# Shaping a minibinder for a Treponema denticola NlpC/P60 protein

The target is an NlpC/P60 domain-containing protein from Treponema denticola. Its binding site combines helices near the start of the chain, a neighbouring aromatic loop, and a strand and loop from much later in the sequence.

Target sequence: MNIQDLFKSIGDGGCLYLCYYYCACGFDFSYDKIIGAYEALLDYGNIKTNGYVLNGEAVIKQLGSNKKIIKGIPKEGEYIACYVYKDYTHFVVKNAATDKIIFNSMANSVCVIKGTEDKTRARYLE

The starting design is a helical minibinder of 65 residues: DEFKKIEKEIKDSFKKIEKVEDEELKAKLYQNIFFPFMKEFGKVDDVEEAKSLLKRLNKELKKFQ

This is the structural model for those sequences.
């Protein structure tokens, strides 16, 4: 898979992958790690070519983290929020205490602008 | 082959962001500049579009160096 195909894949539906990356690695984003881990996850079938994450635990492991994915919203700290608009979904990272979005791979997401948070799909790393 | 040269330039530009010490600035550079570039680059049809996008990317990154 060439770099254009990888960028299309991440750009089309990689928001959850990038949220997991942020939660596992923080702002220490690395090109080789972002692209290398994503390509490996695609090759092993843990992410679909459209960016859909099939196995979140495999993503966390590929990124070198021992953290677990916990369903729900914590009382404080970071969590991955799902926003929904019609048939579209978008994932961001929020601060649970302040309810503010602290990481968003697509600032103009219609899901965030016009949609609502589906709290049943919230998750965080612990 | 032109695409391979462009891919190398993209990687080099990305590494400039990696060197930013201020984590909040680094995050803003990824969110506002690089991830939007990824999305656009995945949709280009030819080498000239790719070169134009890369030129814009480098121009935007220069503002923070």
């Amino acid at each position: 898979m060439n770099i254009q195909d990888l960028f299309k894949s991440i750009g089309d539906g990689g928001c959850l992958y990038l949220c997991y990356y942020y939660c596992a690695c923080g702002f220490d984003f690395s090109y080789d790690k972002i692209i290398g881990a994503y390509e490996a996850l695609l090759d092993y079938g843990n992410i679909k070519t459209n960016g859909y994450v099939l196995n979140g635990e495999a993503v966390i492991k590929q990124l070198g983290s021992n953290k677990k994915i916990i369903k729900g919203i914590p009382k404080e700290g970071e969590y991955i929020a799902c926003y929904v608009y019609k048939d579209y979904t978008h994932f961001v990272v929020k601060n649970a205490a302040t309810d503010k979005i602290i990481f968003n791979s697509m600032a103009n997401s219609v899901c965030v602008i016009k949609g609502t948070e589906d709290k049943t799909r919230a998750r965080y790393l612990e | 082959d032109e695409f391979k040269k462009i891919e190398k330039e993209i990687k080099d530009s990305f590494k400039k962001i990696e060197k930013v010490e201020d984590e909040e600035l680094k995050a803003k550079l990824y969110q506002n500049i690089f991830f939007p570039f990824m999305k656009e680059f995945g949709k280009v049809d030819d080498v000239e579009e790719a070169k134009s996008l890369l030129k814009r990317l480098n121009k935007e990154l220069k503002k923070f160096q």

All structures and binding changes described here come from computer modelling of the interface, not from measurement. Each round adds mutations to the best design so far and is judged against it.

## The second helix and its neighbours

Round 1. What's the verdict on phenylalanine in place of the binder's Tyr30, tyrosine in place of Gln31, tryptophan in place of Phe34 and tyrosine in place of Phe37?

Prediction: Unfavourable, with weaker binding expected. Binder positions 30 and 31 lose their hydrogen bonds to the backbone of target Phe29 and Asn104. Positions 34 and 37 both leave target Phe7, although the tryptophan finds target Tyr31 and Ile34. The new packing may not repay these losses, and the starting design stays.

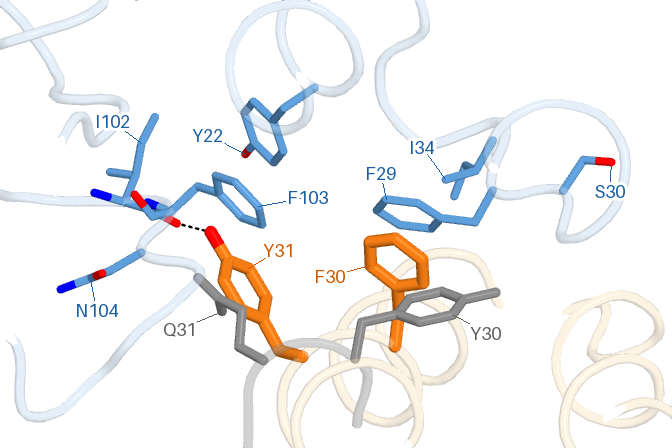
Tyrosine in place of Gln31 and phenylalanine in place of Tyr30 near target Phe29, Phe103 and Asn104, with old side chains gray, new ones orange and target residues blue. In every panel, a dashed line is a polar contact in that particular model; the text goes by what most predictions agree on, which may be fewer bonds.

Round 2. Would you expect valine in place of Ile10 and histidine in place of Lys43 to destabilise the complex?

Prediction: No, the complex is likely stabilised. Lys43 only grazes target Gln4, whereas His43 rests against target Lys8 and Asp12 and hydrogen-bonds to the aspartate. Val10 keeps the isoleucine's contact with target Phe7. The histidine is a plausible source of the gain, but the mutations arrive together, and both are kept.

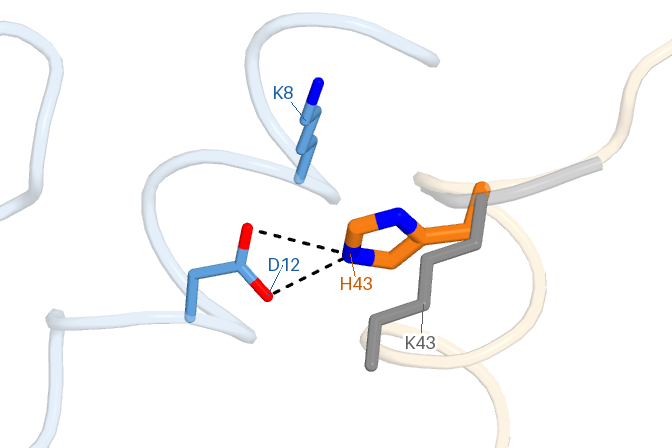
Histidine in place of Lys43, beside target Lys8 and Asp12.

Round 3. With glutamate in place of Gln31, isoleucine in place of Phe41 and aspartate in place of His43, is the variant a stronger binder than the best design so far, or a weaker one?

Prediction: A much weaker one in the model. Asp43 forms a salt bridge with target Lys8, but puts a negative charge beside target Asp12, where histidine offers a hydrogen bond. Repulsion may outweigh the new attraction. Glu31 and Ile41 preserve the hydrogen bonds at their positions. None of these mutations is kept.

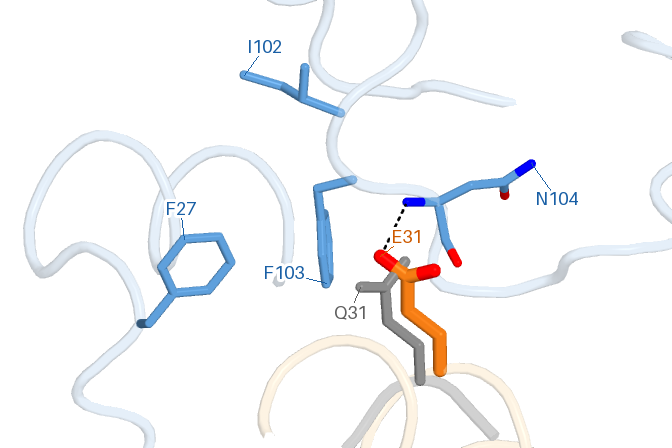
Glutamate in place of Gln31, near target Phe103 and Asn104.

Round 4. I need a binder at least as good as the best design so far. Does a variant with just glutamate in place of Gln31 and isoleucine in place of Phe41 clear that bar?

Prediction: No, its computed binding falls short, and it is set aside. The contacts change little, except that Ile41 loses the ring's packing against target Gln4. This variant differs from the previous one only by retaining His43, so its milder setback points to a separate cost for aspartate there.

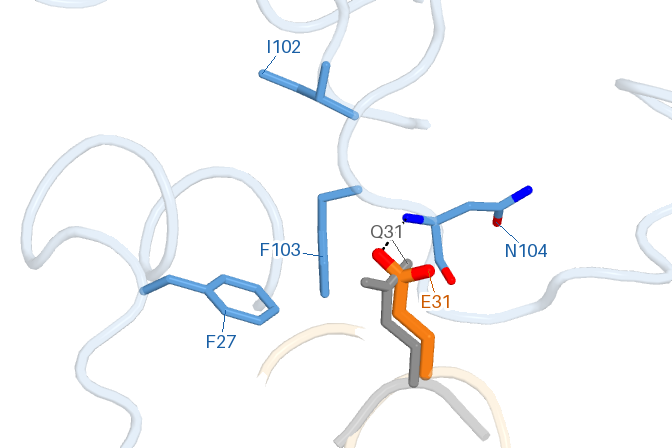
Glutamate in place of Gln31, with target Phe27, Ile102, Phe103 and Asn104.

## The target's first helix and aromatic loop

Round 5. What's the verdict on tyrosine in place of Phe3, threonine in place of Phe34 and serine in place of Phe37?

Prediction: Favourable, as modelled binding improves. Tyr3 hydrogen-bonds to target Gln4, which phenylalanine hardly reaches. Positions 34 and 37 give up their contacts with target Tyr31 and Phe7, but the binder's Met38 now meets that tyrosine and its Phe14 that phenylalanine. This repacking may make the two lost rings dispensable. All three mutations carry forward.

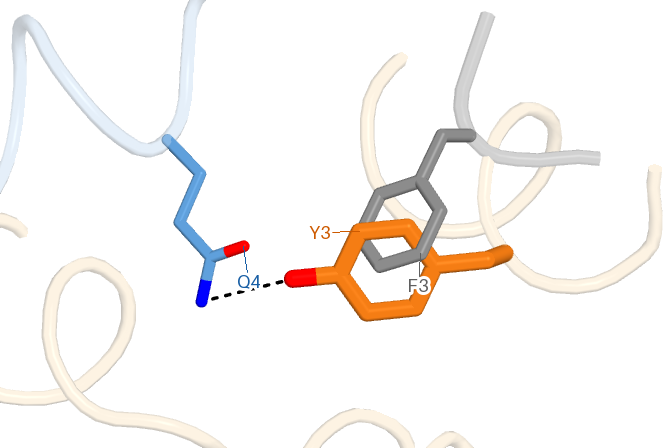
Tyrosine in place of Phe3, beside target Gln4.

Round 6. Would you expect tyrosine in place of Lys26 and leucine in place of Val44 to destabilise the complex?

Prediction: Yes, it is likely destabilised severely. Beforehand, Lys26 only brushes target Phe27 and Phe29, and the backbone of Val44 hydrogen-bonds to target Gln4. The variant cannot be placed reliably on the target, so there are no new contacts to explain the loss. Both mutations are dropped.

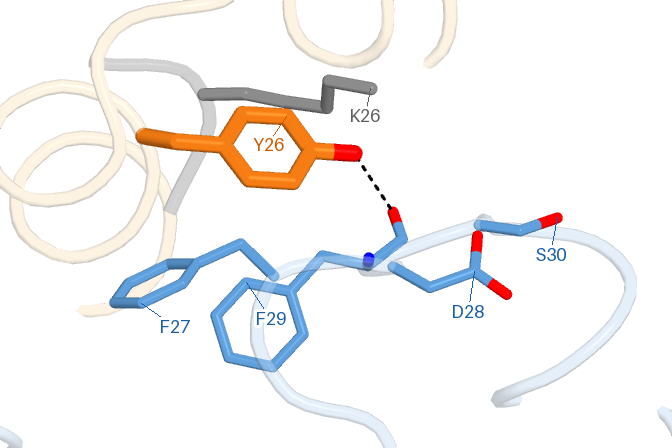
Tyrosine in place of Lys26, near target Phe27, Asp28, Phe29 and Ser30.

Round 7. Which better describes the variant with aspartate in place of Glu18 and lysine in place of Ala27: a stronger binder or a weaker one?

Prediction: A stronger binder, as computed. Ala27 touches target Phe27 and Phe29. Lysine also reaches target Tyr22 and Phe103 and hydrogen-bonds to the backbone of target Ile102. Its long hydrocarbon stem and amino tip seem well suited to aromatic rings beside a backbone carbonyl. Asp18 keeps the hydrogen bond to the backbone of target Tyr31 and adds packing there. Both mutations stay.

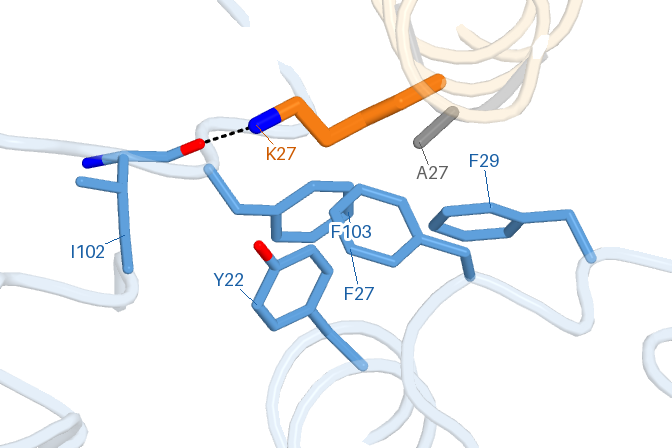
Lysine in place of Ala27, among target Tyr22, Phe27, Phe29, Ile102 and Phe103.

Round 8. Take tryptophan in place of Tyr3, tyrosine in place of Ser37, alanine in place of Val44 and lysine in place of Asp45. Is this at least as good as the best design so far?

Prediction: Yes, and it is expected to surpass it. Trp3 lies against target Gln4 instead of hydrogen-bonding to it, while Ala44 preserves the backbone bond to that same residue. Positions 37 and 45 make no lasting target contact before or after. The contacts do not clearly explain the gain, and all four mutations are adopted.

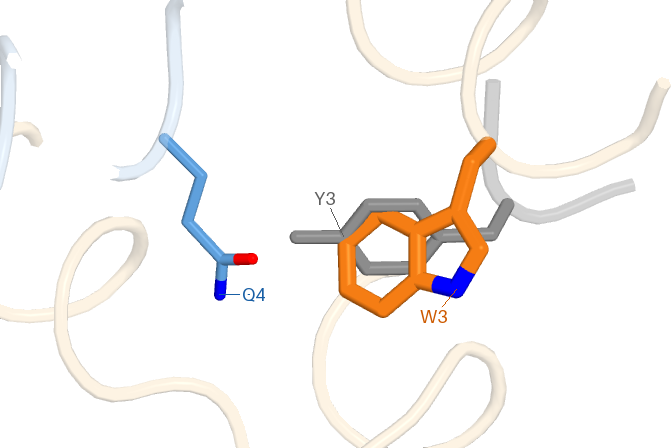
Tryptophan in place of Tyr3, beside target Gln4.

## Backbone hydrogen bonds across the site

Round 9. What's the verdict on phenylalanine in place of Tyr30 and glutamate in place of Gln31?

Prediction: Neutral, with modelled binding about the same. Without its hydroxyl, position 30 loses a hydrogen bond to the backbone of target Tyr31, but the ring stays against target Phe29 and Ile34 and adds Ser30. Glu31 retains the bond to the backbone of target Asn104. The hydroxyl appears dispensable here, though neither mutation is adopted.

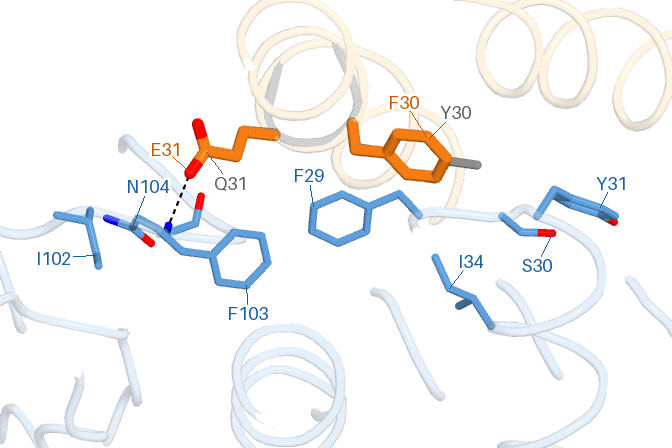
Phenylalanine in place of Tyr30 and glutamate in place of Gln31, near target Phe29, Tyr31, Ile34 and Asn104.

Round 10. Would you expect methionine in place of Glu23, glutamate in place of Gln31 and glutamate in place of Arg56 to destabilise the complex?

Prediction: No, its stability likely stays about the same. Met23 leans on target Phe27 as the glutamate does, and Glu31 again keeps the bond to target Asn104. Position 56, on the binder's third helix, has no persistent target contact either way. The best design so far is unchanged.

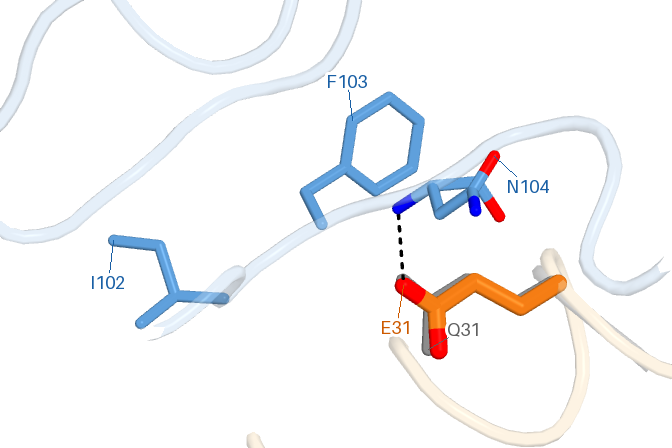
Glutamate in place of Gln31, beside target Ile102, Phe103 and Asn104.

Round 11. Do asparagine in place of Asp1 and isoleucine in place of Phe41 make a stronger binder or a weaker one?

Prediction: Neither; it is expected to bind about equally well. Position 1 stays out of steady contact, and Ile41 keeps both the packing against target Phe7 and the backbone bond to target Gln4. Ile41 and Glu31 are thus each tolerated in other combinations, so their cost in round 4 may depend on their pairing or on that earlier design. Nothing is carried forward.

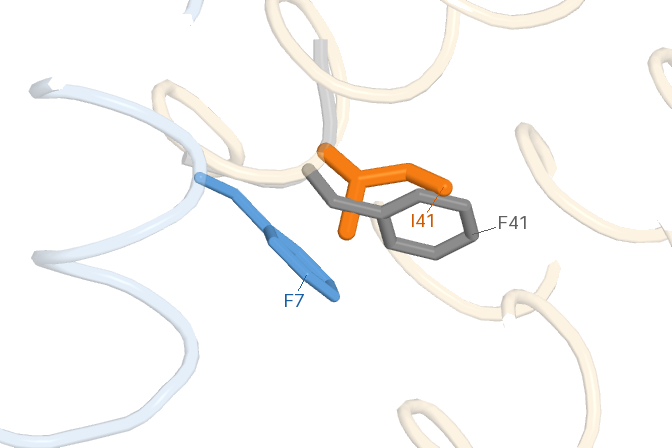
Isoleucine in place of Phe41, beside target Phe7.

## The two ends of the second helix

Round 12. Does a variant with threonine in place of Glu24, arginine in place of Lys27 and arginine in place of Gly42 at least match the best design so far?

Prediction: No, its computed binding falls far short, and it is discarded. The model finds no dependable bound arrangement. Arginine might disrupt the fit of Lys27 against target Tyr22, Phe29 and Ile102, or crowd target Gln4, Phe7 and Lys8, which Gly42 just skims. Glu24 only grazes target Phe27, but no single cause can be separated out.

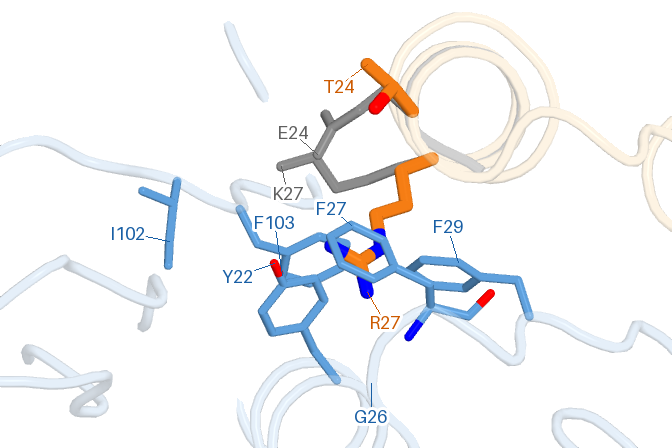
Arginine in place of Lys27 and threonine in place of Glu24, overlaid on the earlier design's pose near target Tyr22, Phe27, Phe29 and Ile102.

Round 13. What's the verdict on arginine in place of Glu23 and leucine in place of both Gly42 and Ala44?

Prediction: Strongly unfavourable, with much weaker binding expected. Arg23 keeps the contact with target Phe27, and Leu42 gains packing against target Lys8 and Asp12. However, binder positions 41 and 44 both lose their backbone hydrogen bonds to target Gln4. Added bulk may push this end of the helix out of position. The variant is dropped.

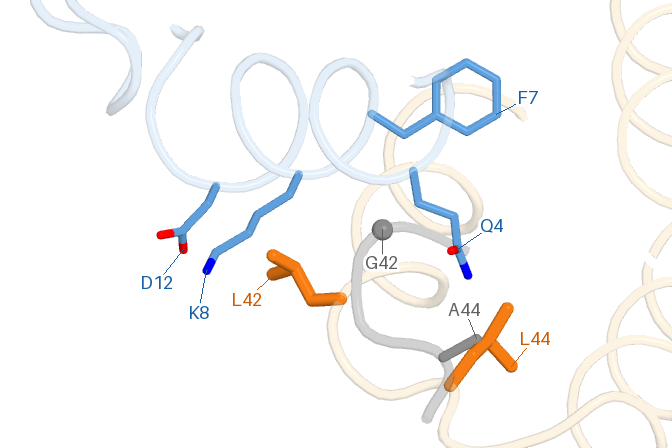
Leucine in place of both Gly42 and Ala44, near target Gln4, Phe7, Lys8 and Asp12.

## The binder's first helix and the rim of the site

Round 14. Would you expect glycine in place of Trp3, arginine in place of Lys11, lysine in place of Glu24 and tyrosine in place of Phe41 to destabilise the complex?

Prediction: Yes, the complex is likely destabilised. Gly3 loses the tryptophan's packing against target Gln4, and position 24 loses its faint touch on target Phe27. Arg11 adds contact with target Ile3, and Tyr41 with target Gln4. Replacing a large ring with glycine, which also tends to loosen helices, may outweigh those additions. None is kept.

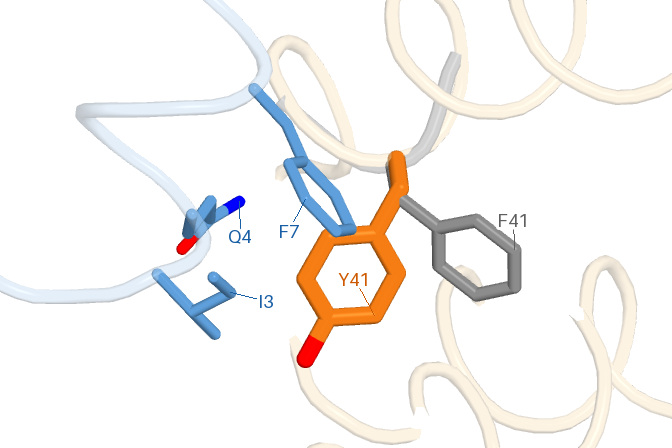
Tyrosine in place of Phe41, near target Ile3, Gln4 and Phe7.

Round 15. With aspartate in place of Glu7 and tryptophan in place of Glu23, is the binder stronger or weaker?

Prediction: Neither; modelled binding is roughly equivalent. Asp7 still touches target Ile3. Trp23 spreads beyond target Phe27 to Tyr22, Gly26 and Phe29, but the binder's Lys26 and Lys27 both lose contact with target Phe29. The tryptophan may simply take over surface that its neighbours already cover. The best design so far stands.

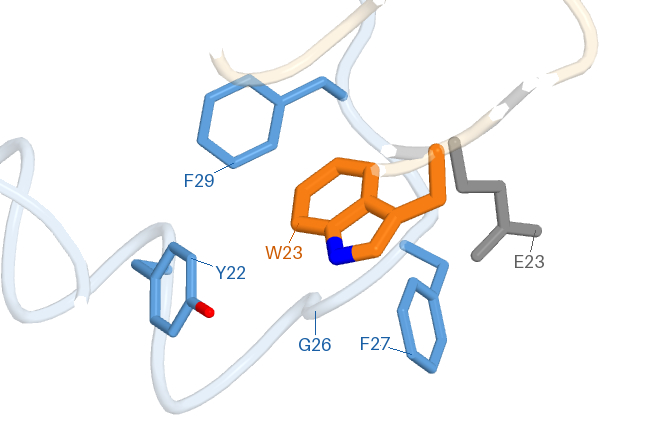
Tryptophan in place of Glu23, among target Tyr22, Gly26, Phe27 and Phe29.

Round 16. I need to at least match the best design so far. Do serine in place of Lys11 and tyrosine in place of Phe14 clear that bar?

Prediction: No, the variant is predicted to fall short. Ser11 keeps the contact with target Tyr31 and adds a hydrogen bond, while Tyr14 meets target Phe7 and Tyr31 as phenylalanine does. These contacts do not explain the loss, though burying a hydroxyl between rings could be costly. Neither mutation is kept.

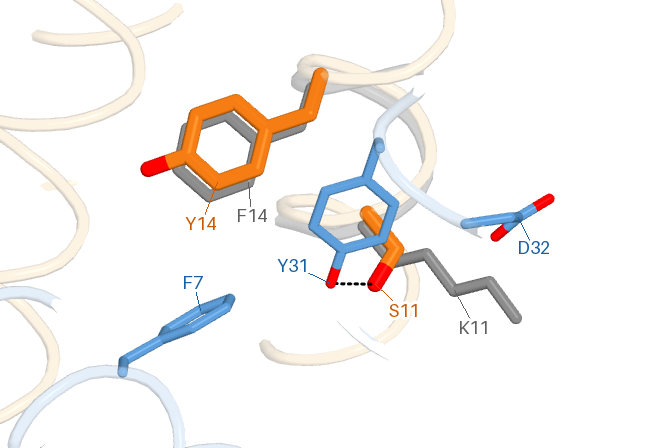
Tyrosine in place of Phe14 and serine in place of Lys11, near target Phe7, Tyr31 and Asp32.

## The whole interface

The best design overall emerges from round 8 and is predicted to bind far better than the start. It differs from the start by Trp3, Val10, Asp18, Lys27, Thr34, Tyr37, His43, Ala44 and Lys45.

Final sequence: DEWKKIEKEVKDSFKKIDKVEDEELKKKLYQNITFPYMKEFGHAKDVEEAKSLLKRLNKELKKFQ

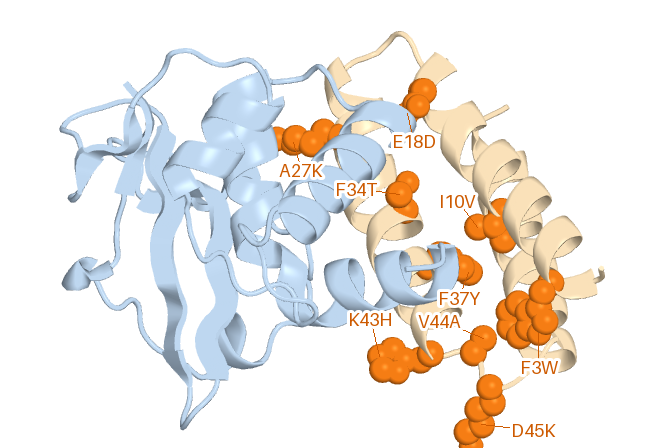
The whole final complex, with the target pale blue, the binder pale orange and side chains that differ from the start as orange spheres.

The predictions favour a hydrophobic centre. The binder's Val10, Phe14, Met38 and Phe41 gather around target Phe7, a ring at position 30 covers target Phe29 and Ile34, and binder Phe35 meets target Leu18 and Phe103. Phe35 and Met38 are never varied, so their importance is inferred from contacts alone.

Around that centre, the favoured designs hydrogen-bond to the target's backbone through Asp18, Lys27 and Gln31. They also offer histidine at position 43 to target Asp12, and an aromatic side chain at position 3 to target Gln4. Each gain comes from a group of mutations, so individual credit remains uncertain. Position 23 accepts quite different side chains, and positions 34 and 37 need not touch the target.

The predictions argue against aspartate at position 43 and, less directly, against glycine at 3 or the pairing of Ser11 with Tyr14. They also favour keeping positions 42 and 44 small: every variant with a bulky residue at 42 or leucine at 44 fares far worse, possibly because the binder's backbone must come close to target Gln4.